# A nanobody at the surface of a bacterial cupin

The surface covered by this nanobody was a patch of loops, with a few strand residues, on a bacterial cupin type-2 domain-containing protein. It mixed histidines and glutamates with proline, leucine and aromatic side chains, and it offered backbone groups for hydrogen bonding. None of the binders was made or assayed; all structures and binding effects were computed.

Target sequence: MQKSKVLKPNEINWEPHPQLANAKVAYLLSNRDEKVDVTCLLVHLPAGTQVEKHTHENSDDIVYVLKGKGKMWIDQVGDVPMVEGTFIRIPKGVLHQPRHIEEDLIAYDVFYPFLA

Starting nanobody, 122 residues, numbered sequentially and not by an antibody scheme: QVQLQESGGGLVQAGGSLRLSCAKSGRTSGIKTMGWFRQAPGKEREFVAAIGLLLGWANYADSVKGRFTILRDKGMNTAYLQMNSLEPEDTAVYYCAASYKGTIRTPGGLFWGQGTQVTVSS

Structure prediction before any mutation:
């Protein structure tokens, strides 16, 4: 039986984003650290961050925007706003791109099955 | 130095499938991205696909999109290229590539394997 995990705000560890200069991620729950089947992280995209179009081949990408302003382009959908409270689910293999990051964006990001 | 070893190449009929593997070894710390390029006779080496090892960001050349899938193992030491619906135009030497950068798009600044031949017959 795995243990419950609680992180207080001051225990969240921000690391450099592995793909994007100046962006940060914080791993809240992961296969890397806890051997669970999901990745839960926070992402911080500074205003003006450029992100290339990409896919995740084996995982859904689930995004809940906590703060900031930008857009998410999604193949066959187009641009959708990313503002506080926006929920987005992007299926595996679907091309997408965060763009027009006007204000520092902080989002809760879940990958199922896990990425990290 | 990081070392890359490809496997899985060979001869296949048009419409068929192959799966290439590339394992990294040696000094692998800090490698963020793995990918595949290919080179047909008389042509320049061209990008095929890349995957970010930690967050699984995958990118493809337009010519292979929908037919090829790049994957990596959970240990993040091996990248795979699943090639479906192969055409004679896919015939090439396929090179595994690795980078300390978050993306791979062009040949410059990459670490390379020795290549594996893929031949697609009509």
């Amino acid at each position: 039986m795995q243990k419950s995990k609680v992180l207080k705000p001051n225990e969240i560890n921000w690391e450099p984003h592995p793909q994007l200069a100046n962006a940060k991620v914080a791993y809240l729950l992961s296969n890397r650290d806890e051997k669970v089947d999901v990745t839960c992280l926070l992402v911080h995209l500074p205003a003006g961050t450029q992100v290339e179009k990409h896919t995740h081949e084996n995982s859904d990408d689930i995004v809940y925007v906590l703060k900031g302003k930008g857009k998410m382009w999604i193949d066959q959908v187009g641009d959708v706003p990313m503002v506080e409270g926006t929920f987005i689910r992007i299926p595996k293999g679907v091309l997408h791109q965060p763009r027009h990051i006007e204000e520092d964006l902080i989002a809760y990001d879940v990958f199922y099955p896990f990425l990290a | 130095q990081v070392q890359l070893q490809e496997s899985g190449g060979g001869l296949v009929q048009a419409g068929g499938s192959l799966r290439l593997s590339c394992a990294k070894s040696g000094r692998t710390s800090g490698i963020k991205t793995m990918g595949w390029f290919r080179q047909a006779p008389g042509k320049e080496r061209e990008f095929v696909a890349a995957i970010g090892l930690l967050l699984g960001w995958a990118n493809y050349a337009d010519s292979v999109k929908g037919r090829f899938t790049i994957l990596r193992d959970k240990g993040m030491n091996t990248a795979y290229l699943q090639m479906n619906s192969l055409e004679p135009e896919d015939t090439a030497v396929y090179y595994c590539a690795a980078s300390y950068k978050g993306t791979i798009r062009t040949p410059g600044g990459l670490f390379w394997g020795q290549g594996t031949q893929v031949t697609v017959s009509s």

In the starting model, the binder's second complementarity-determining region (CDR2) met the target loops around Pro18, His54 and Ala116. From the binder's framework, Tyr60, Thr69 and Leu71 gathered around target Glu57, Arg72 hydrogen-bonded to the backbone of target Leu115, and Lys74 rested against target Phe114. In CDR3, the backbone of Gly102 bonded to target Gln19, and Arg105 formed a salt bridge with target Glu52.

Each step modified the incumbent, the best design up to that point, and was judged against it. Substitutions were carried forward only when they improved the prediction.

## Step 1: A58P

Once A58P was introduced, the predicted interaction with the target weakened. Binder Ala58 had shared a backbone-to-backbone hydrogen bond with target Thr55, whereas the variant could not be placed reliably. Proline lacks an amide hydrogen and restricts the backbone, either of which could have disturbed that pairing.

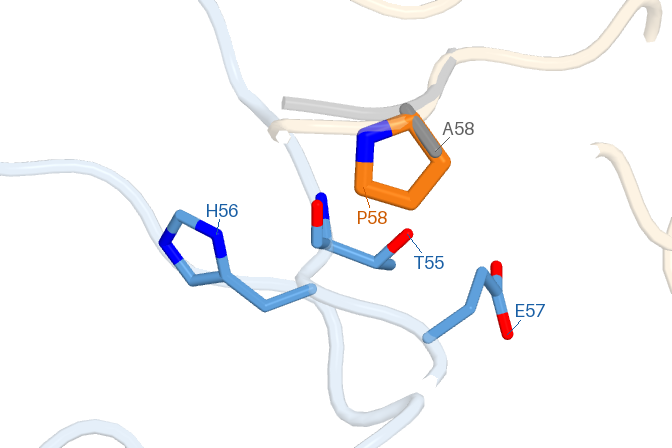
A58P laid onto the earlier design's pose, with the old side chain gray, the new one orange, and target Thr55, His56 and Glu57 blue. Here and below, any dashes link polar atoms that lie close in one sampled model; the text follows the consensus of the predictions, so the two can differ.

## Step 2: G56A

Predicted binding with G56A improved, and the variant became the incumbent. Like the glycine before it, binder Ala56 only grazed target Thr55, His56 and Leu115, so the contacts did not explain the gain. The added methyl group may have steadied the loop or occupied a little empty space.

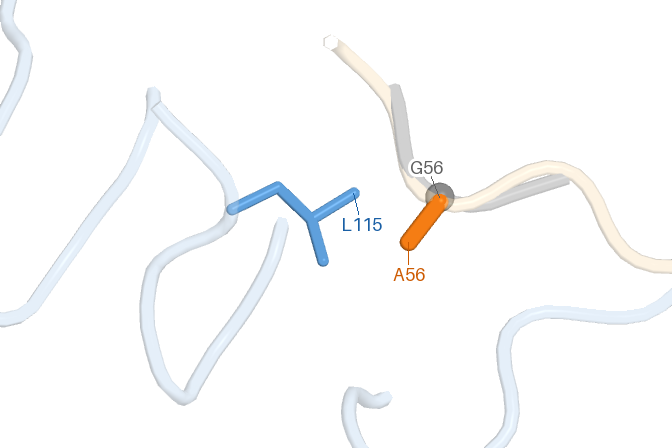
G56A beside target Leu115.

## Step 3: L55V

Under L55V, computed binding to the target was much worse. Binder Leu55 had lain against target Pro18 while its backbone bonded to target His56; with valine, no dependable arrangement emerged. Valine is shorter and branches next to the backbone, so it may have sacrificed both reach and loop geometry.

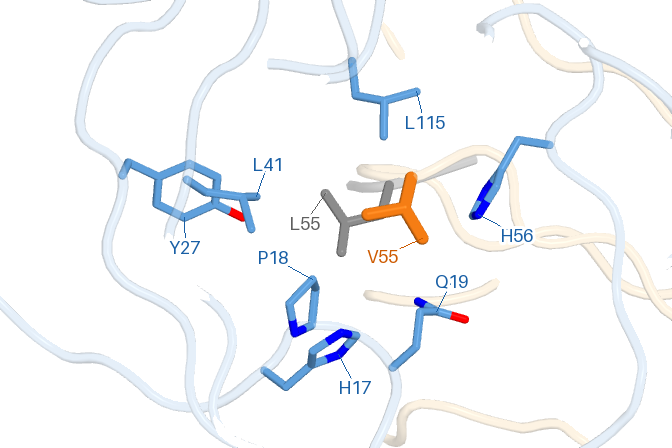
L55V among target Pro18, Tyr27, Leu41, His56 and Leu115.

## Step 4: L53N and A58I

The variant with L53N and A58I was expected to bind far less tightly than the incumbent. Binder Leu53 had brushed target Gln19, and binder Ala58 had paired with the backbone of target Thr55. The new complex was too uncertain to interpret, and either added polarity at 53 or branched bulk at 58 could have been responsible.

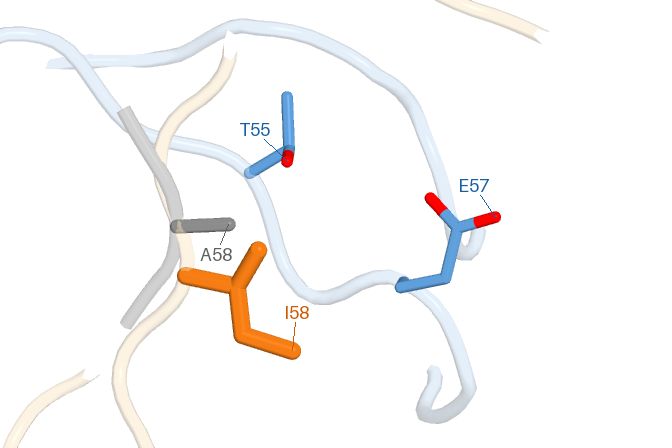
A58I beside target Thr55 and Glu57.

## Step 5: W57I

Modeling suggested that, upon W57I, the binder lost affinity for the target. Its Trp57 had nestled among target His17, Gln19, Leu20, Val51, His54 and His56, with a hydrogen bond to His54. Isoleucine kept only the packing against Gln19, His54 and His56. The broad indole ring apparently bridged the two target loops in a way that a smaller aliphatic group, with no hydrogen-bond donor, could not.

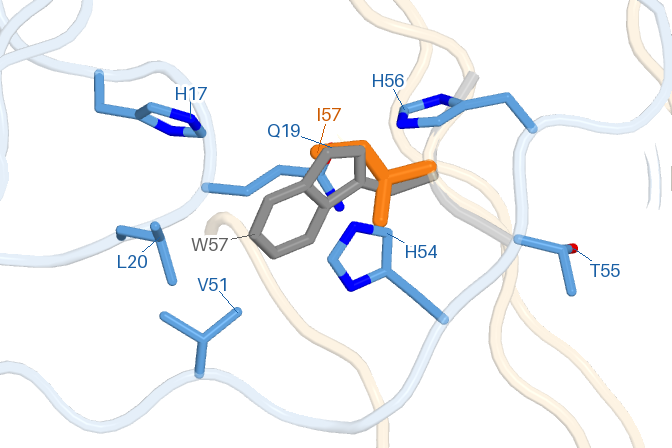
W57I among target His17, Gln19, Leu20, Val51, His54 and His56.

## Step 6: L54W

Once L54W was in place, the modeled interaction weakened. Binder Leu54 had touched target Pro18 and Ala116, but tryptophan retained only Pro18. Binder Lys32 gained contact with that proline while binder Leu55 lost it, suggesting that the large ring was accommodated at its neighbor's expense.

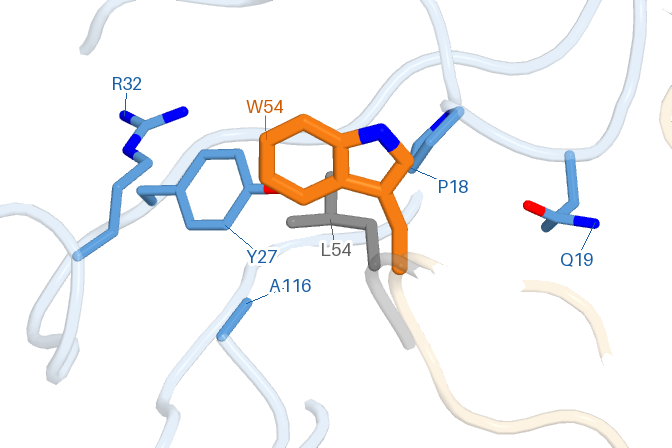
L54W near target Pro18, Tyr27 and Ala116.

## Step 7: A56F

Predicted binding with A56F worsened sharply. Binder Ala56 had sat just within reach of target Thr55, His56 and Leu115, and the phenylalanine variant found no convincing position. Light contact need not mean spare room: a gap that admitted a methyl group was probably too narrow for a ring.

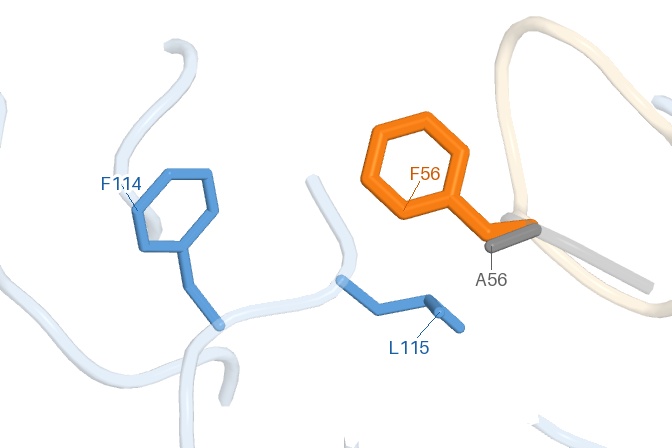
A56F beside target Phe114 and Leu115.

## Step 8: L55I and G102E

Under L55I and G102E, modeled binding was far worse. In the incumbent, Leu55 engaged target Pro18 and His56, while Gly102 now only skimmed target Pro18 and Gln19. The variant's contacts could not be established. Isoleucine branches next to the backbone as valine does, which hinted at a shared cause with step 3, although the glutamate could not be excluded.

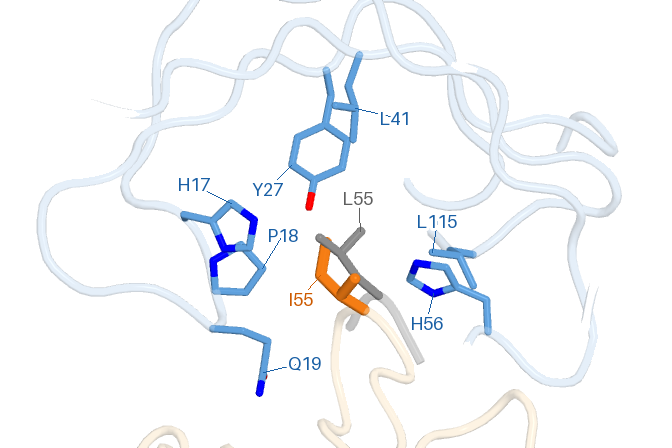
L55I among target Pro18, Tyr27, Leu41, His56 and Leu115.

## Step 9: G102K

The G102K variant was predicted to bind about as well as the incumbent and was not kept. Where glycine had made only glancing contact, binder Lys102 lay along target Pro18, Gln19 and Leu20, hydrogen-bonded to the backbone of target His17 and Leu20, and bonded through its own backbone to Gln19. The cost of ordering and desolvating a flexible, charged side chain may have canceled these gains.

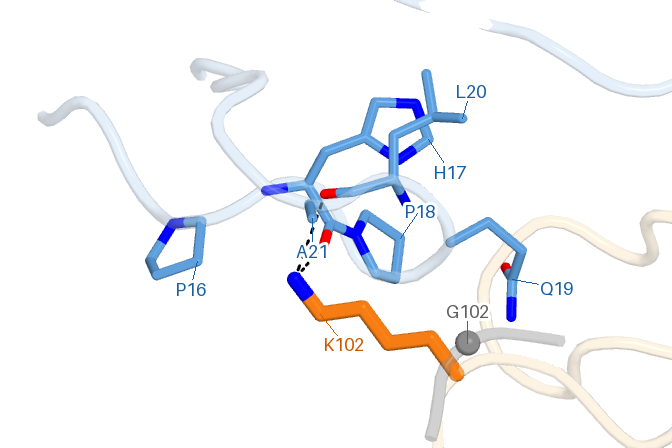
G102K along target His17, Pro18, Gln19 and Leu20.

## Step 10: A58D and G102Y

Modeling indicated that, with A58D and G102Y, the binder lost much of its affinity. Its Ala58 had bonded to target Thr55, and its Gly102 had lain near target Pro18 and Gln19; the variant gave no trustworthy complex. Aspartate might have been repelled by target Glu57, or tyrosine might have crowded the Pro18 loop, but the effects could not be separated.

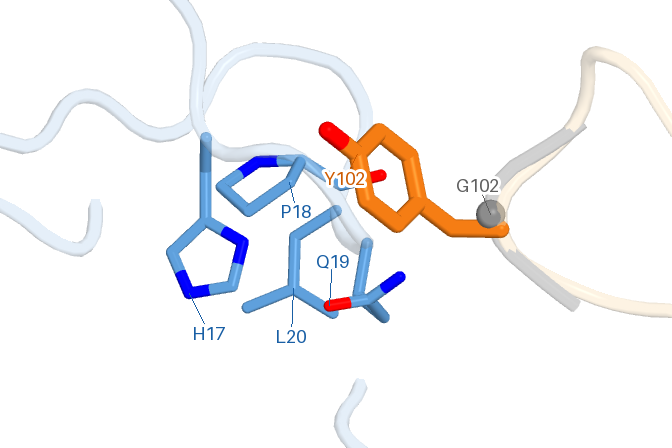
G102Y laid onto the earlier design's pose, beside target His17, Pro18, Gln19 and Leu20.

## Step 11: G52I

Once G52I was introduced, the computed interaction weakened greatly. Binder Gly52 had scarcely reached target Gln19, yet replacing it left the binder's placement unresolved. Glycine can suit a position because it takes little room and permits unusual backbone angles, and CDR2 may have depended on either property.

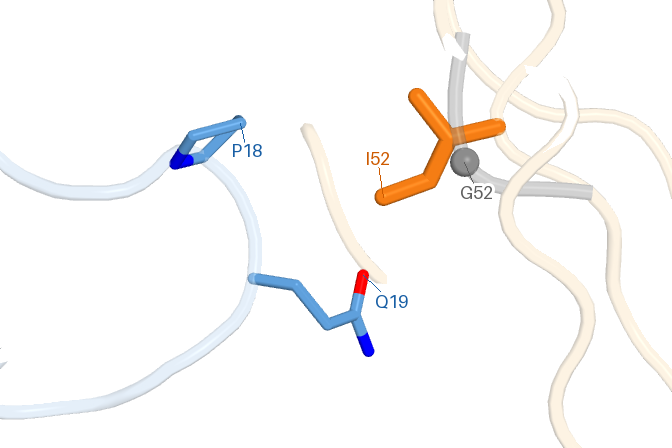
G52I near target Pro18 and Gln19.

## Step 12: A58S

Binding with A58S improved in the prediction, and the substitution joined G56A in the incumbent. Binder Ser58 preserved the backbone pairing with target Thr55, while the backbone of binder Ala56 gained a hydrogen bond to target His56. The serine hydroxyl showed no bond of its own to the target, so it may have acted by settling the loop.

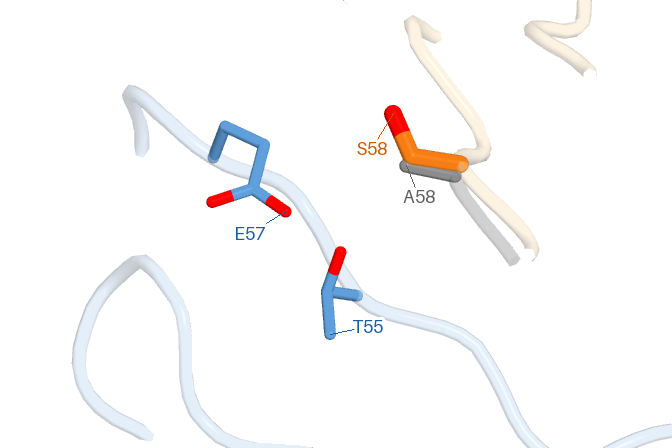
A58S beside target Thr55 and Glu57.

## Step 13: L55F and G102S

Under L55F and G102S, predicted binding was much poorer. Binder Leu55 by then touched target Leu115 as well as Pro18 and kept its backbone bond to target His56, whereas binder Gly102 remained peripheral. No reliable complex was obtained. Phenylalanine may have fitted the leucine's space badly, though neither substitution was tried alone.

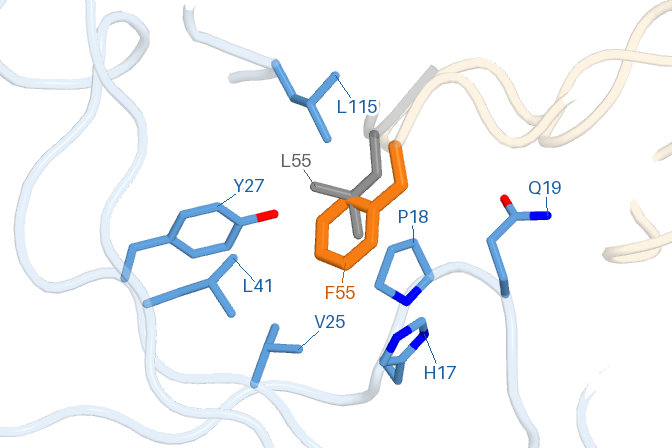
L55F among target Pro18, Val25, Tyr27, Leu41 and Leu115.

## Step 14: G52Q and S58N

The variant carrying G52Q and S58N was expected to bind much less tightly than the incumbent. Binder Gly52 had bordered target Gln19 and binder Ser58 had paired with target Thr55, but their replacements could not be located with confidence. The result was consistent with a lack of room at 52, as inferred from G52I, although asparagine could also have contributed.

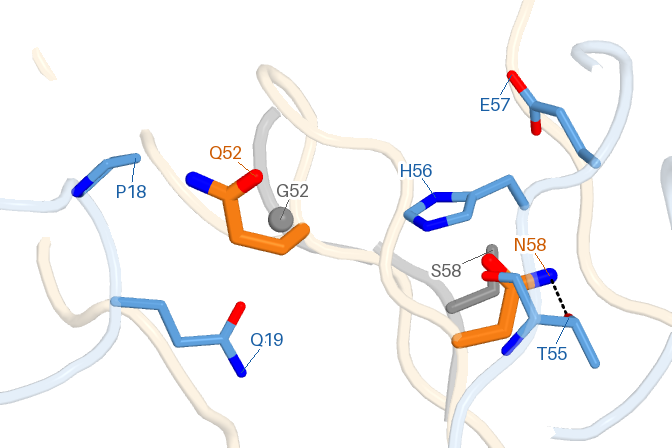
S58N and G52Q with target Pro18, Gln19, Thr55, His56 and Glu57.

## Step 15: L54I

Modeling suggested that, upon L54I, the binder gained affinity, and this variant became the incumbent. Binder Ile54 stayed against target Pro18 but gave up the leucine's contact with target Ala116, so the contacts offered no explanation. A side chain branched nearer the backbone may have better suited the local shape of the loop.

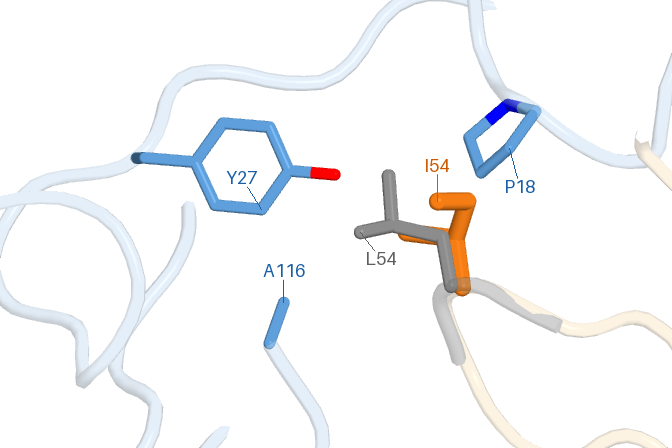
L54I near target Pro18, Tyr27 and Ala116.

## Step 16: A56G

Once A56G restored the original glycine, the predicted interaction weakened severely, and alanine stayed. Binder Ala56 had come to rest against target Leu115, with its backbone bonded to target His56. Glycine lost both interactions and merely skirted target Thr55 and His56, supporting the inference that the methyl group filled a small space and steadied the backbone.

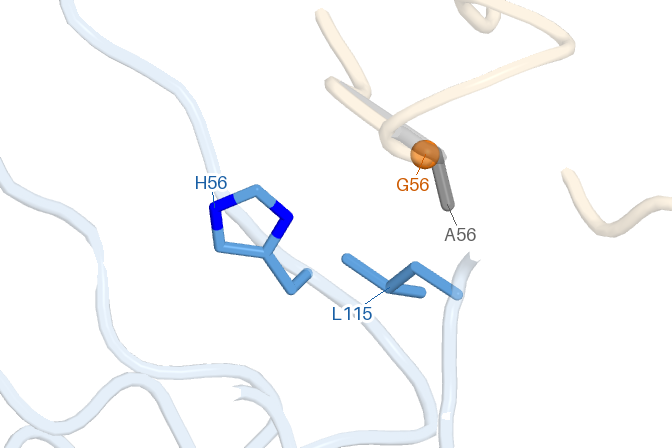
A56G beside target His56 and Leu115.

## Step 17: I54T and N59T

Computed binding with I54T and N59T improved, and both were carried forward. Binder Thr54 kept the contact with target Pro18, while binder Thr59 exchanged the asparagine's hydrogen bond to the backbone of target Lys53 for packing against target His54. Binder Ala56 lost its backbone bond to target His56. Threonine's compact, branched shape may have suited either site, but neither substitution could be credited alone.

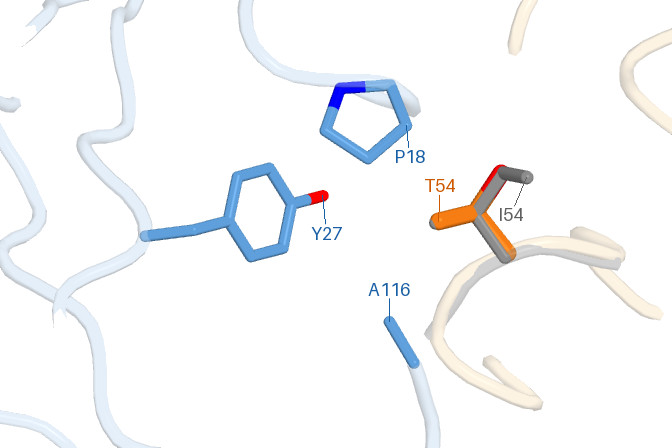
I54T near target Pro18, Tyr27 and Ala116.

## Step 18: S58Q

Under S58Q, binding was predicted to be far worse. Binder Gln58 retained the serine's backbone pairing with target Thr55, added hydrogen bonds to Thr55 and the backbone of target Glu57, and leaned against that glutamate. These contacts did not account for the loss; accommodating a longer polar side chain may have cost more than its bonds returned.

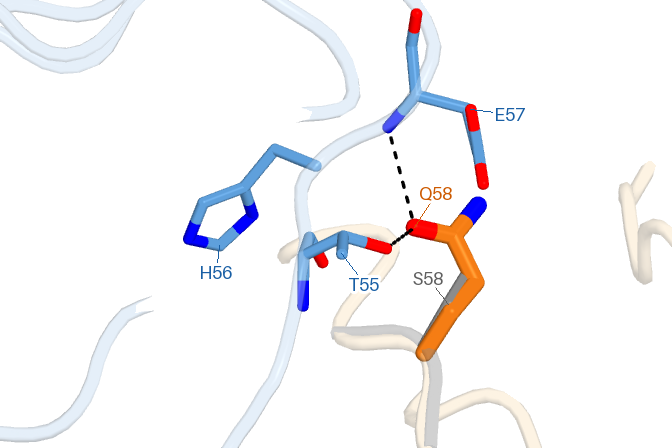
S58Q beside target Thr55, His56 and Glu57.

## Step 19: L53T

The L53T variant was expected to bind far less tightly than the incumbent. Binder Leu53 had made only faint contact with target Gln19, and threonine had no persistent partner, although binder Ala56 regained its backbone bond to target His56. With so little lost at the interface, the leucine's role may have been to support the binder's own loop structure.

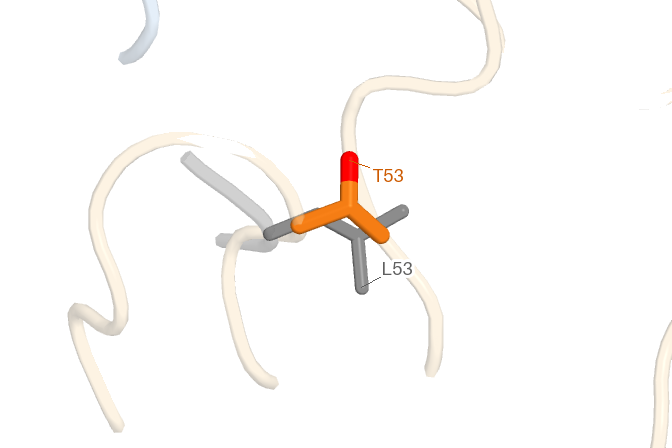
L53T, with no target residue close enough to be drawn.

## The design with I54T, G56A, A58S and N59T

The best design overall came from step 17. It was predicted to bind far better than the starting nanobody, and its interface was modeled with confidence.

Final sequence: QVQLQESGGGLVQAGGSLRLSCAKSGRTSGIKTMGWFRQAPGKEREFVAAIGLTLAWSTYADSVKGRFTILRDKGMNTAYLQMNSLEPEDTAVYYCAASYKGTIRTPGGLFWGQGTQVTVSS

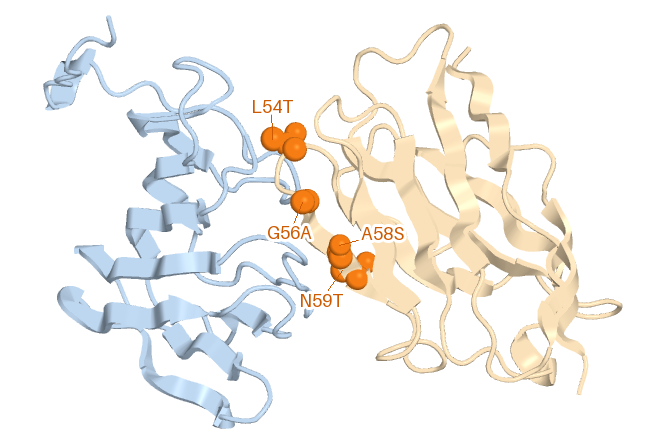
The whole final complex, with the target pale blue, the binder pale orange, and the side chains that differ from the start as orange spheres.

## What this target asked of a binder

The predictions favored an interface centered on the binder's CDR2. Its Trp57 supplied a broad aromatic ring that spanned target His17, Gln19, Leu20, Val51 and His54 and hydrogen-bonded to the last. Its Leu55 lay against target Pro18 and Leu115, with a backbone bond to target His56. Around these residues, compact side chains fared best: alanine at 56, serine at 58, where the backbone paired with target Thr55, and threonines at 54 and 59, favored as a pair, against target Pro18 and His54 respectively. Binder Gly52 and Leu53 were best left alone despite their slight contact.

Farther out, binder Tyr60, Thr69 and Leu71 met target Glu57, binder Arg72 bonded to the backbone of target Leu115, and binder Arg105 paired with target Glu52. These positions were never varied, so their importance remained untested.

In the binder, the predictions disfavored isoleucine at 52 or 57, threonine at 53, tryptophan at 54, valine at 55, glycine or phenylalanine at 56, and proline or glutamine at 58. Other replacements at 52, 53, 55 and 58 fared badly in pairs, which made their share uncertain. Extra contacts were no guarantee of a predicted gain, as binder Lys102 and Gln58 showed. The models instead favored modest changes that kept the central tryptophan, the leucine at 55 and the backbone pairing in place.